# Tuning a minibinder against a transposase domain protein

The starting design is a helical minibinder of 89 residues, set against the Transposase Tn5 dimerisation domain-containing protein from a Planctomycetia bacterium.

Target sequence: MAIDMIIAWRIHYLTTLGQETPDVPCTVYFSDSEWKALTTFANKVKEPPDLPPSLNDAVRLLGKLGGHLGRRGDGHPGSEVLWRGMSRLADIEVAYELYTT

Starting binder: HPEIEEIFELMEVARAKAGDSDKPEAKEASRILGEALEEGKALAEKYPDYKEVARRLIALLEEIYANTDNEILMLLIRFFISNLRDLLQ

Co-folded model of the target and the binder:
């Protein structure tokens, strides 16, 4: 119960930040390993971009990771898709860190 | 099978990136992931139903997961099983 509420509030907070401050760099919320794993896996590219994406773009990529790999989405992921994306990111971020460092 | 081809494409990207690493553990994870990908493609040629391909590939990945202690491989496999399970809903 309490852990589910904390994670739900984290997803709501991230979504609100992306809407309220869409142009700030995603590094205000994501570590270097996280946004690099996110961009490479969500966009199916081997190398991350030189600069971190905006927070709004990172939220969209997170939705892509969580539920849109095999089909197109509507561009604005819901909380369930973002939750799944965060869970998937946790695994691939660790893997990415391990093989790139 | 466009639904599963996106996942195959991502498996290949992950294989290639891990294979670029100097670390023996990453290269081993790359090799094993590549073998699983080749089997997934073979399953896709054999079974027209992409859900059957997904079920069989998940079973293979679960077997690899149960028999390895390679942390990189385990994390990648868990990620791909999660994505493949979406196709079965």

Every structure and outcome here reflects how a prediction model sees the interface, and none comes from a lab measurement.

The binder meets the target mainly through helices 1 and 4. Helix 1 runs past target Phe41 and the charged stretch from Lys44 to Glu47, and the following loop reaches target Leu98 and Tyr99. Helix 4 lays Leu75, Leu76 and Phe79 across a largely hydrophobic surface, while its polar residues meet target Arg84, Arg88 and Asp91. Each step mutates the running best, which at first is this design.

## Step 1: F79Y

With F79Y, predicted binding is weaker. The binder's Phe79 sits among target Phe41, Leu65, Arg88 and Ile92. Tyrosine keeps those neighbours, but binder Asn83 loses its contact with target Leu69 and its hydrogen bond to Arg88. The added hydroxyl may be hard to accommodate in this mostly nonpolar pocket. Phe79 stays.

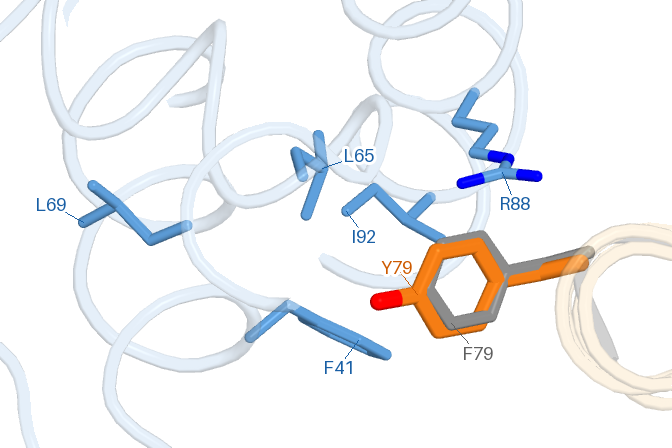
F79Y, with the old side chain in gray, the new one in orange, and target Phe41, Leu65, Leu69, Arg88 and Ile92 in blue. The close-ups each come from a single predicted structure, whose polar contacts are dashed; the discussion ignores those that don't recur across predictions.

## Step 2: F79K/D86N

The helix 4 pair F79K/D86N makes predicted binding far weaker. The binder can no longer be placed reliably, so its new contacts are unknown. Lysine brings a charge to the nonpolar site that Phe79 fills, while asparagine removes the charge that pairs with target Arg84 and Arg88. Either could be costly, and both are dropped.

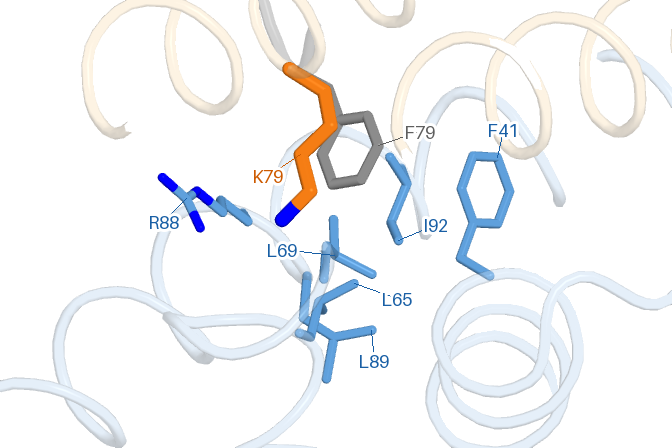
F79K laid onto the earlier design's pose, near target Phe41, Leu65, Arg88 and Ile92.

## Step 3: L10V/N83L

L10V/N83L gives stronger predicted binding. On helix 1, the smaller valine still touches target Phe41, Lys44 and Leu69. On helix 4, leucine gives up asparagine's hydrogen bond to target Arg88 but stays against that residue and Leu69. Binder Lys17 also gains a contact with target Tyr96.

Leucine plausibly suits its nonpolar neighbour and the arginine's hydrocarbon stem better than an amide does, although neither mutation is tested alone. Both enter the running best.

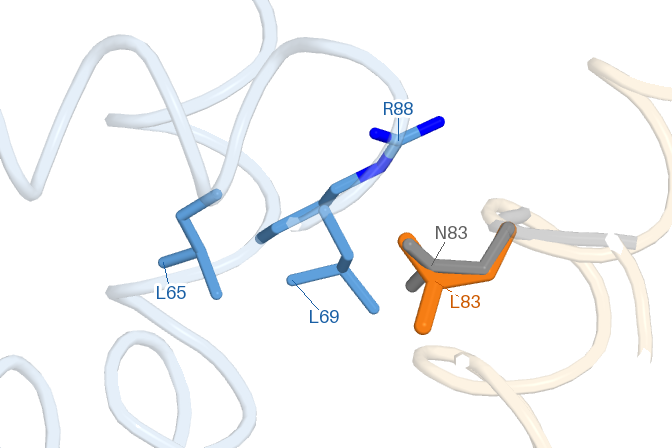
N83L beside target Leu65, Leu69 and Arg88.

## Step 4: V13H/D20W

After V13H/D20W on helix 1, predicted binding is much weaker. Histidine keeps valine's contacts with target Lys44 and Val45 and adds hydrogen bonds to the backbone of Thr40 and Val45. Tryptophan rests against target Lys46, where aspartate makes a salt bridge.

Some contacts form elsewhere, but binder Glu9, Val10 and Ala16 lose touch with target Lys44, Phe41 and Lys46, respectively. The added bulk may shift the helix, at a cost the new hydrogen bonds do not repay. Neither mutation is kept.

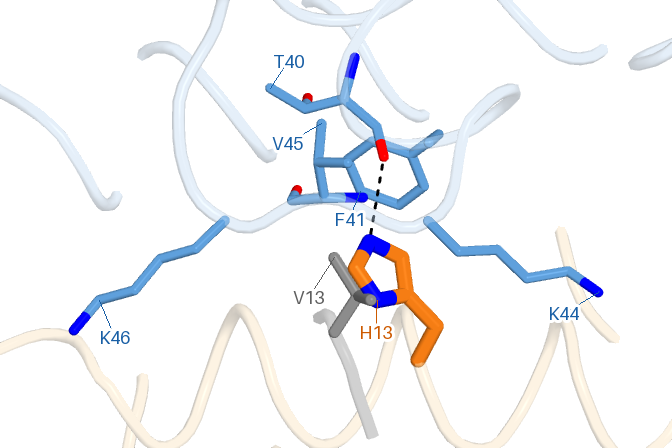
V13H with target Thr40, Phe41, Lys44, Val45 and Lys46.

## Step 5: K23E/F80W

K23E/F80W leaves predicted binding far weaker, with no dependable arrangement of the complex. In the running best, the binder's loop residue Lys23 hydrogen-bonds to the backbone of target Leu98 and Thr101, and Phe80 on helix 4 only grazes target Phe41. A glutamate side chain cannot donate hydrogen bonds as lysine can, and tryptophan may crowd its surroundings. These effects cannot be separated, and the pair is discarded.

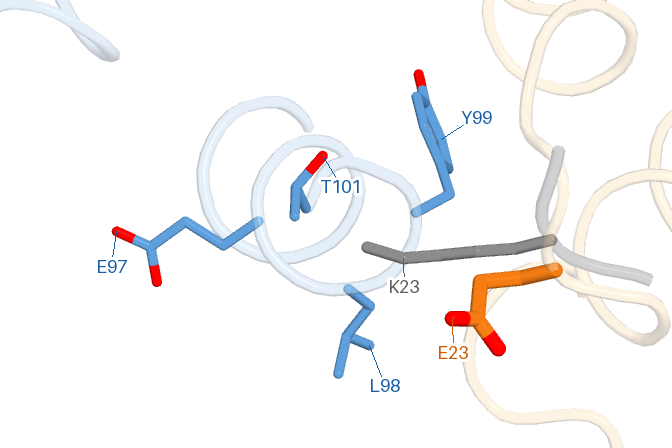
K23E near target Glu97, Leu98, Tyr99 and Thr101.

## Step 6: L76V

L76V trims one carbon from a helix 4 side chain, and predicted binding becomes much weaker. Leucine presses against target Phe41 and Ala95, whereas valine only brushes Ile92, Ala95 and Tyr99. Despite a few gains elsewhere, binder Ala14 and Phe79 lose target Phe41, and binder Ala26 loses target Tyr99. Leucine's reach seems to organize the hydrophobic centre of the interface, and it stays.

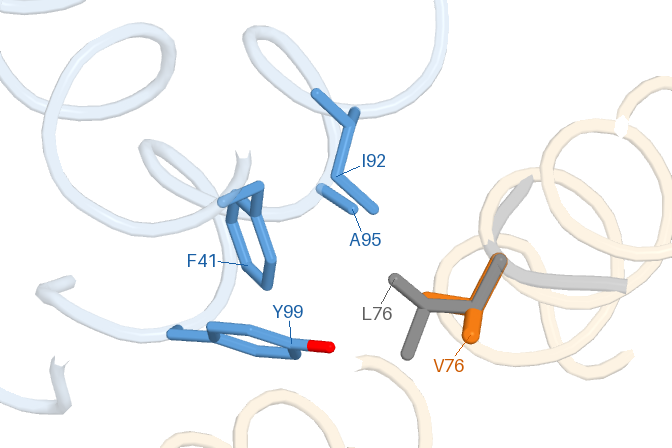
L76V among target Phe41, Ile92, Ala95 and Tyr99.

## Step 7: R78K

With R78K on helix 4, predicted binding is about the same. Lysine preserves the salt bridge to target Asp91 and also lies against that residue, as one might expect from swapping two long, positive side chains. The running best keeps Arg78.

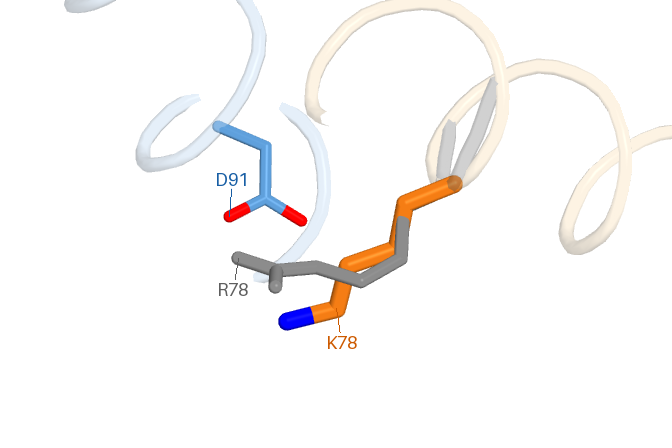
R78K opposite target Asp91.

## Step 8: L83W

L83W results in weaker predicted binding. Tryptophan retains leucine's contact with target Leu69 but not with Arg88, and binder Asp86 loses its salt bridge to target Arg84. The large ring is probably too bulky for this part of helix 4, so hydrophobicity alone seems insufficient. Leu83 remains in the binder.

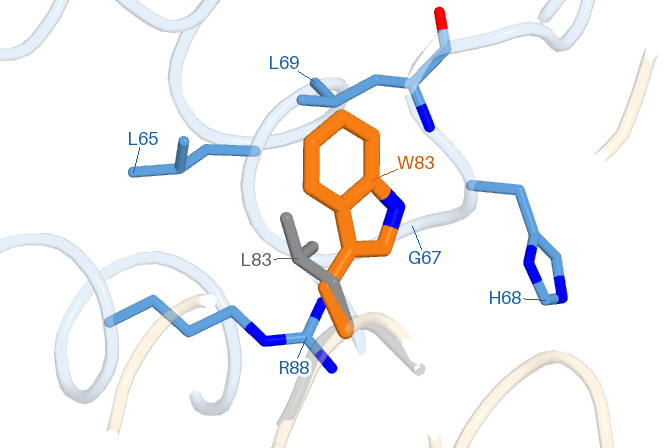
L83W with target Leu65, His68, Leu69 and Arg88.

## Step 9: E6D/D86S

For E6D/D86S, predicted binding comes out weaker. On helix 1, aspartate keeps the salt bridge to target Lys44 and settles against Lys44 and Leu69. On helix 4, serine offers a hydrogen bond to target Arg88 in place of salt bridges to Arg84 and Arg88. Losing a negative charge beside these arginines is a plausible cause, though the mutations are not separated. Both are set aside.

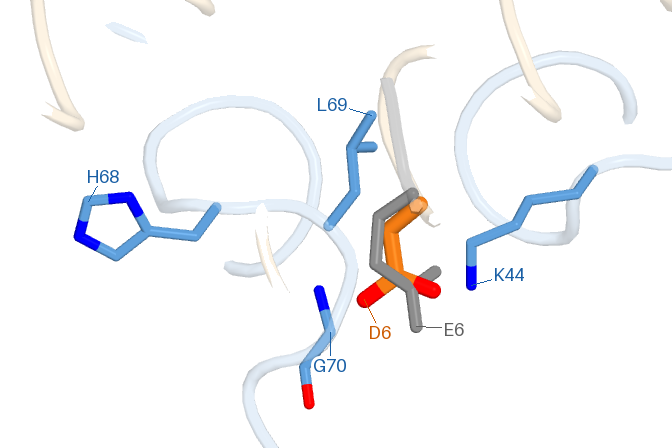
E6D near target Lys44, His68, Leu69 and Gly70.

## Step 10: F79Y

F79Y, now in the design carrying Val10 and Leu83, again makes predicted binding weaker. The ring still meets target Phe41, Leu65, Arg88 and Ile92, but binder Glu9, Val10 and Lys17 lose target Lys44, Phe41 and Tyr96, respectively. With binder Asn83 already gone, the loss of its hydrogen bond cannot be the common explanation, which points toward the hydroxyl itself fitting poorly. Phenylalanine is retained.

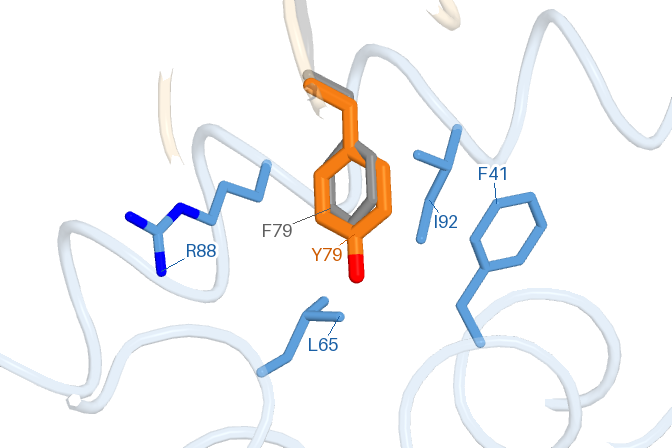
F79Y surrounded by target Phe41, Leu65, Arg88 and Ile92.

## Step 11: K17Q

K17Q on helix 1 makes predicted binding stronger. Lysine lies against target Lys46, Tyr96 and Tyr99 and forms a salt bridge with Glu47. Glutamine gives up that bridge, keeps the tyrosine contacts, and hydrogen-bonds to target Thr40, Tyr99 and the backbone of Lys46. Binder Val13 also picks up target Thr40 and Phe41.

An amide can both donate and accept hydrogen bonds, which likely suits this cluster of hydroxyl and backbone groups better than a positive charge does. Gln17 joins the running best.

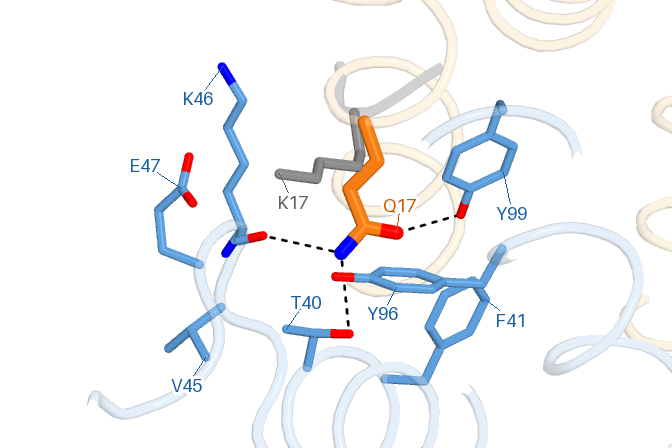
K17Q among target Thr40, Lys46, Glu47, Tyr96 and Tyr99.

## Step 12: E71D/R78Q

E71D/R78Q leaves predicted binding essentially unchanged. The shorter aspartate loses target Leu98 and finds no lasting partner, while glutamine trades the salt bridge with target Asp91 for a faint touch. These helix 4 contacts appear to contribute little. Neither mutation is adopted.

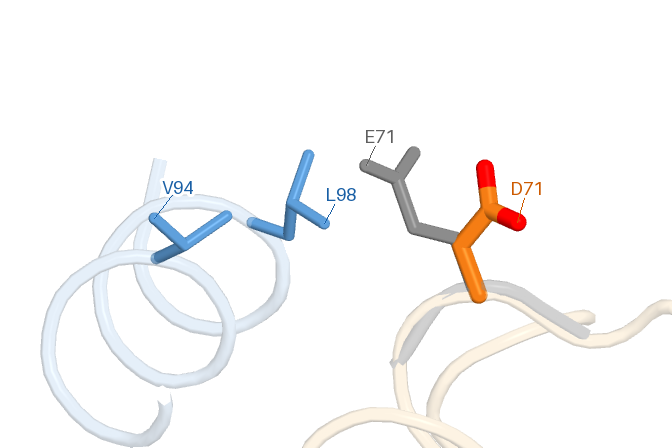
E71D near target Val94 and Leu98.

## Step 13: A18L

With A18L on helix 1, predicted binding holds level. Leucine touches target Tyr99 just as alanine does. Binder Lys23 exchanges its hydrogen bond to target Leu98 for simple contact, and binder Val13 loses target Phe41. The extra bulk finds no new partner, and alanine stays.

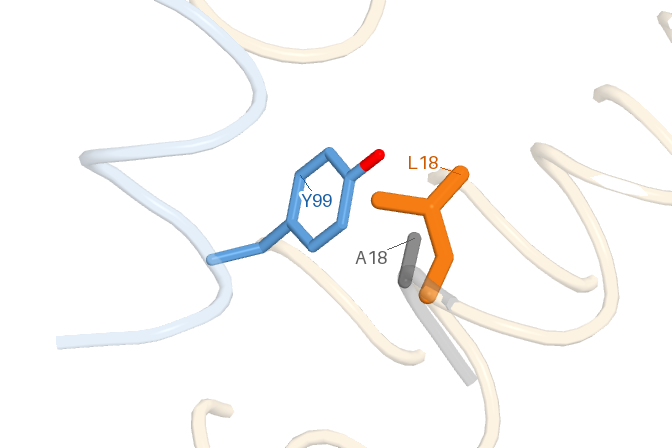
A18L beside target Tyr99.

## Step 14: L75M

L75M makes little difference to predicted binding. On helix 4, leucine contacts target Asp91, Val94 and Ala95, while methionine keeps only Val94. Binder Glu9 gains a salt bridge to target Lys44, which might compensate, or the lost contacts may simply matter little. The running best is unchanged.

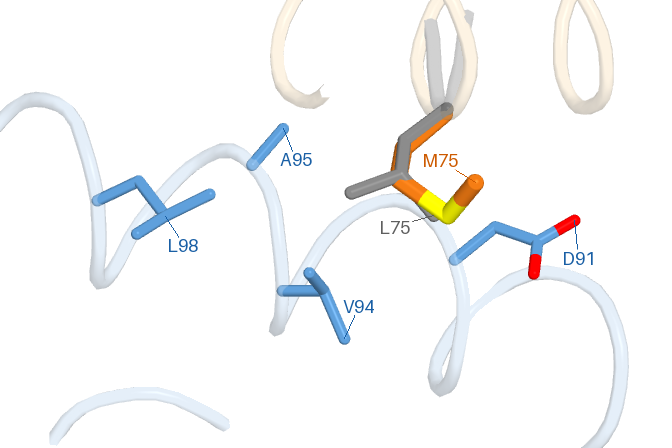
L75M with target Asp91, Val94, Ala95 and Leu98.

## Step 15: L75N/L83M

Under L75N/L83M, predicted binding stays much as it was. Asparagine keeps only target Val94, and binder Glu9 again pairs with target Lys44. Methionine preserves leucine's contacts with target Leu69 and Arg88. This suggests that binder position 75 is tolerant and that position 83 accepts a flexible nonpolar chain of about leucine's size. The pair is not carried forward.

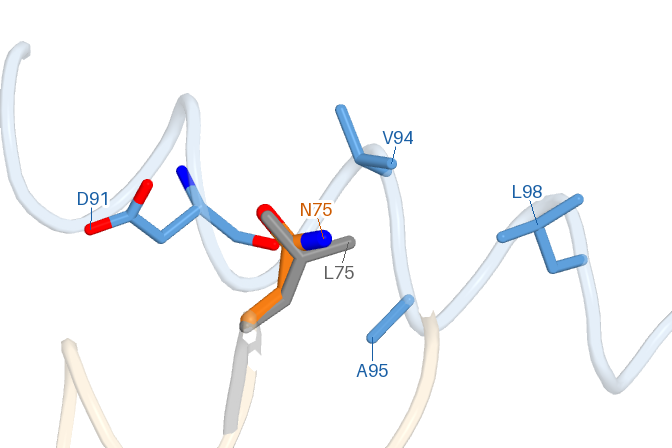
L75N facing target Asp91, Val94, Ala95 and Leu98.

## Step 16: S82D

S82D on helix 4 produces no clear change in predicted binding. Serine's hydrogen bonds and close contact with target Arg88 give way to a salt bridge with the same residue. It looks like an even trade, and serine remains.

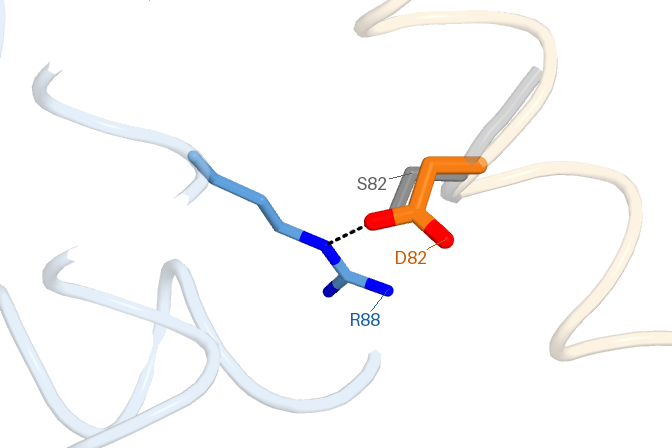
S82D next to target Arg88.

## Step 17: E9Q/R78W

With E9Q/R78W, predicted binding is comparable to that of the running best. Glutamine on helix 1 leans on target Lys44 as glutamate does. Tryptophan hardly reaches target Asp91, and binder Asp86 loses contact with target His68. Once more, the salt bridge from binder Arg78 seems dispensable. Neither mutation is kept.

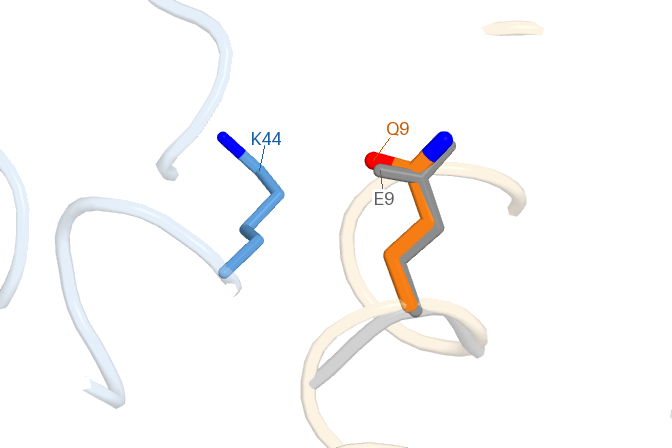
E9Q alongside target Lys44.

## Step 18: D20T

D20T, at the end of helix 1, leaves predicted binding about where it was. Threonine makes no persistent target contact, so the salt bridge to target Lys46 disappears along with the repulsion from nearby Glu47. The two effects may cancel, and aspartate stays.

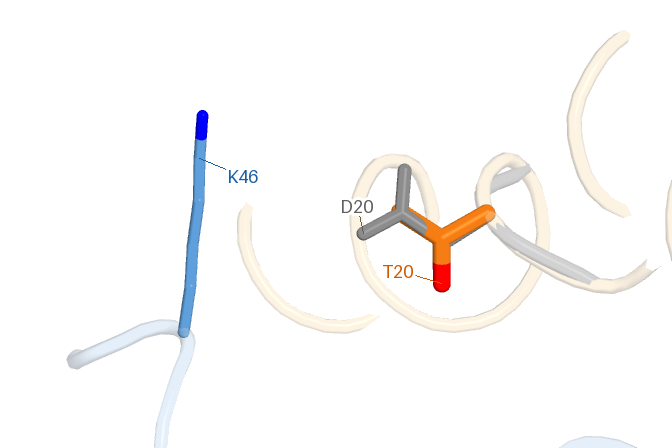
D20T near target Lys46.

## What this target wants from a binder

The overall best design carries L10V/K17Q/N83L. Its predicted binding is stronger than the starting design's, and its interface is modelled with confidence.

Final binder: HPEIEEIFEVMEVARAQAGDSDKPEAKEASRILGEALEEGKALAEKYPDYKEVARRLIALLEEIYANTDNEILMLLIRFFISLLRDLLQ

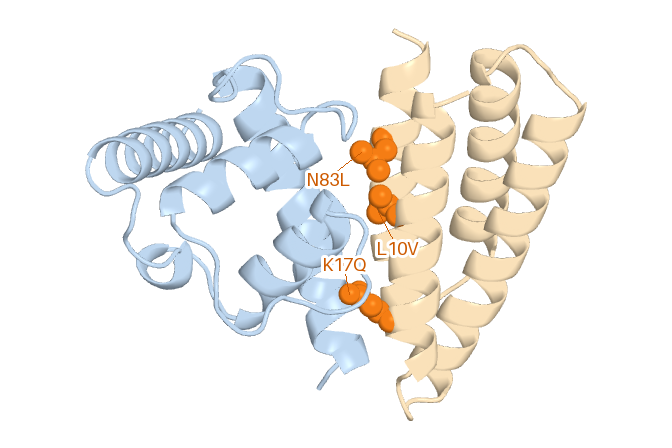
The final complex, with the target in pale blue, the binder in pale orange, and side chains that differ from the start as orange spheres.

The predictions favor a closely fitted hydrophobic centre on helix 4. Binder position 76 needs leucine's reach toward target Phe41 and Ala95, and position 79 does best with phenylalanine against target Phe41, Leu65 and Ile92. Binder position 83 suits a medium nonpolar chain, leucine or methionine, beside target Leu69 and Arg88, although leucine's gain is seen only together with binder Val10.

Around that centre, the predictions favor glutamine at binder position 17, hydrogen-bonded to target Thr40, Tyr99 and the Lys46 backbone. Keeping binder Asp86 near the target's arginines and binder Lys23 near its C-terminus also looks prudent, on the evidence of paired mutations. Binder positions 9, 18, 71, 75, 78 and 82 tolerate the substitutions tried, and position 20 accepts threonine.

For predicted binding, the changes to avoid in the binder are shortening Leu76, adding a hydroxyl or probably a charge at 79, placing tryptophan at 83, and enlarging positions 13 and 20 together.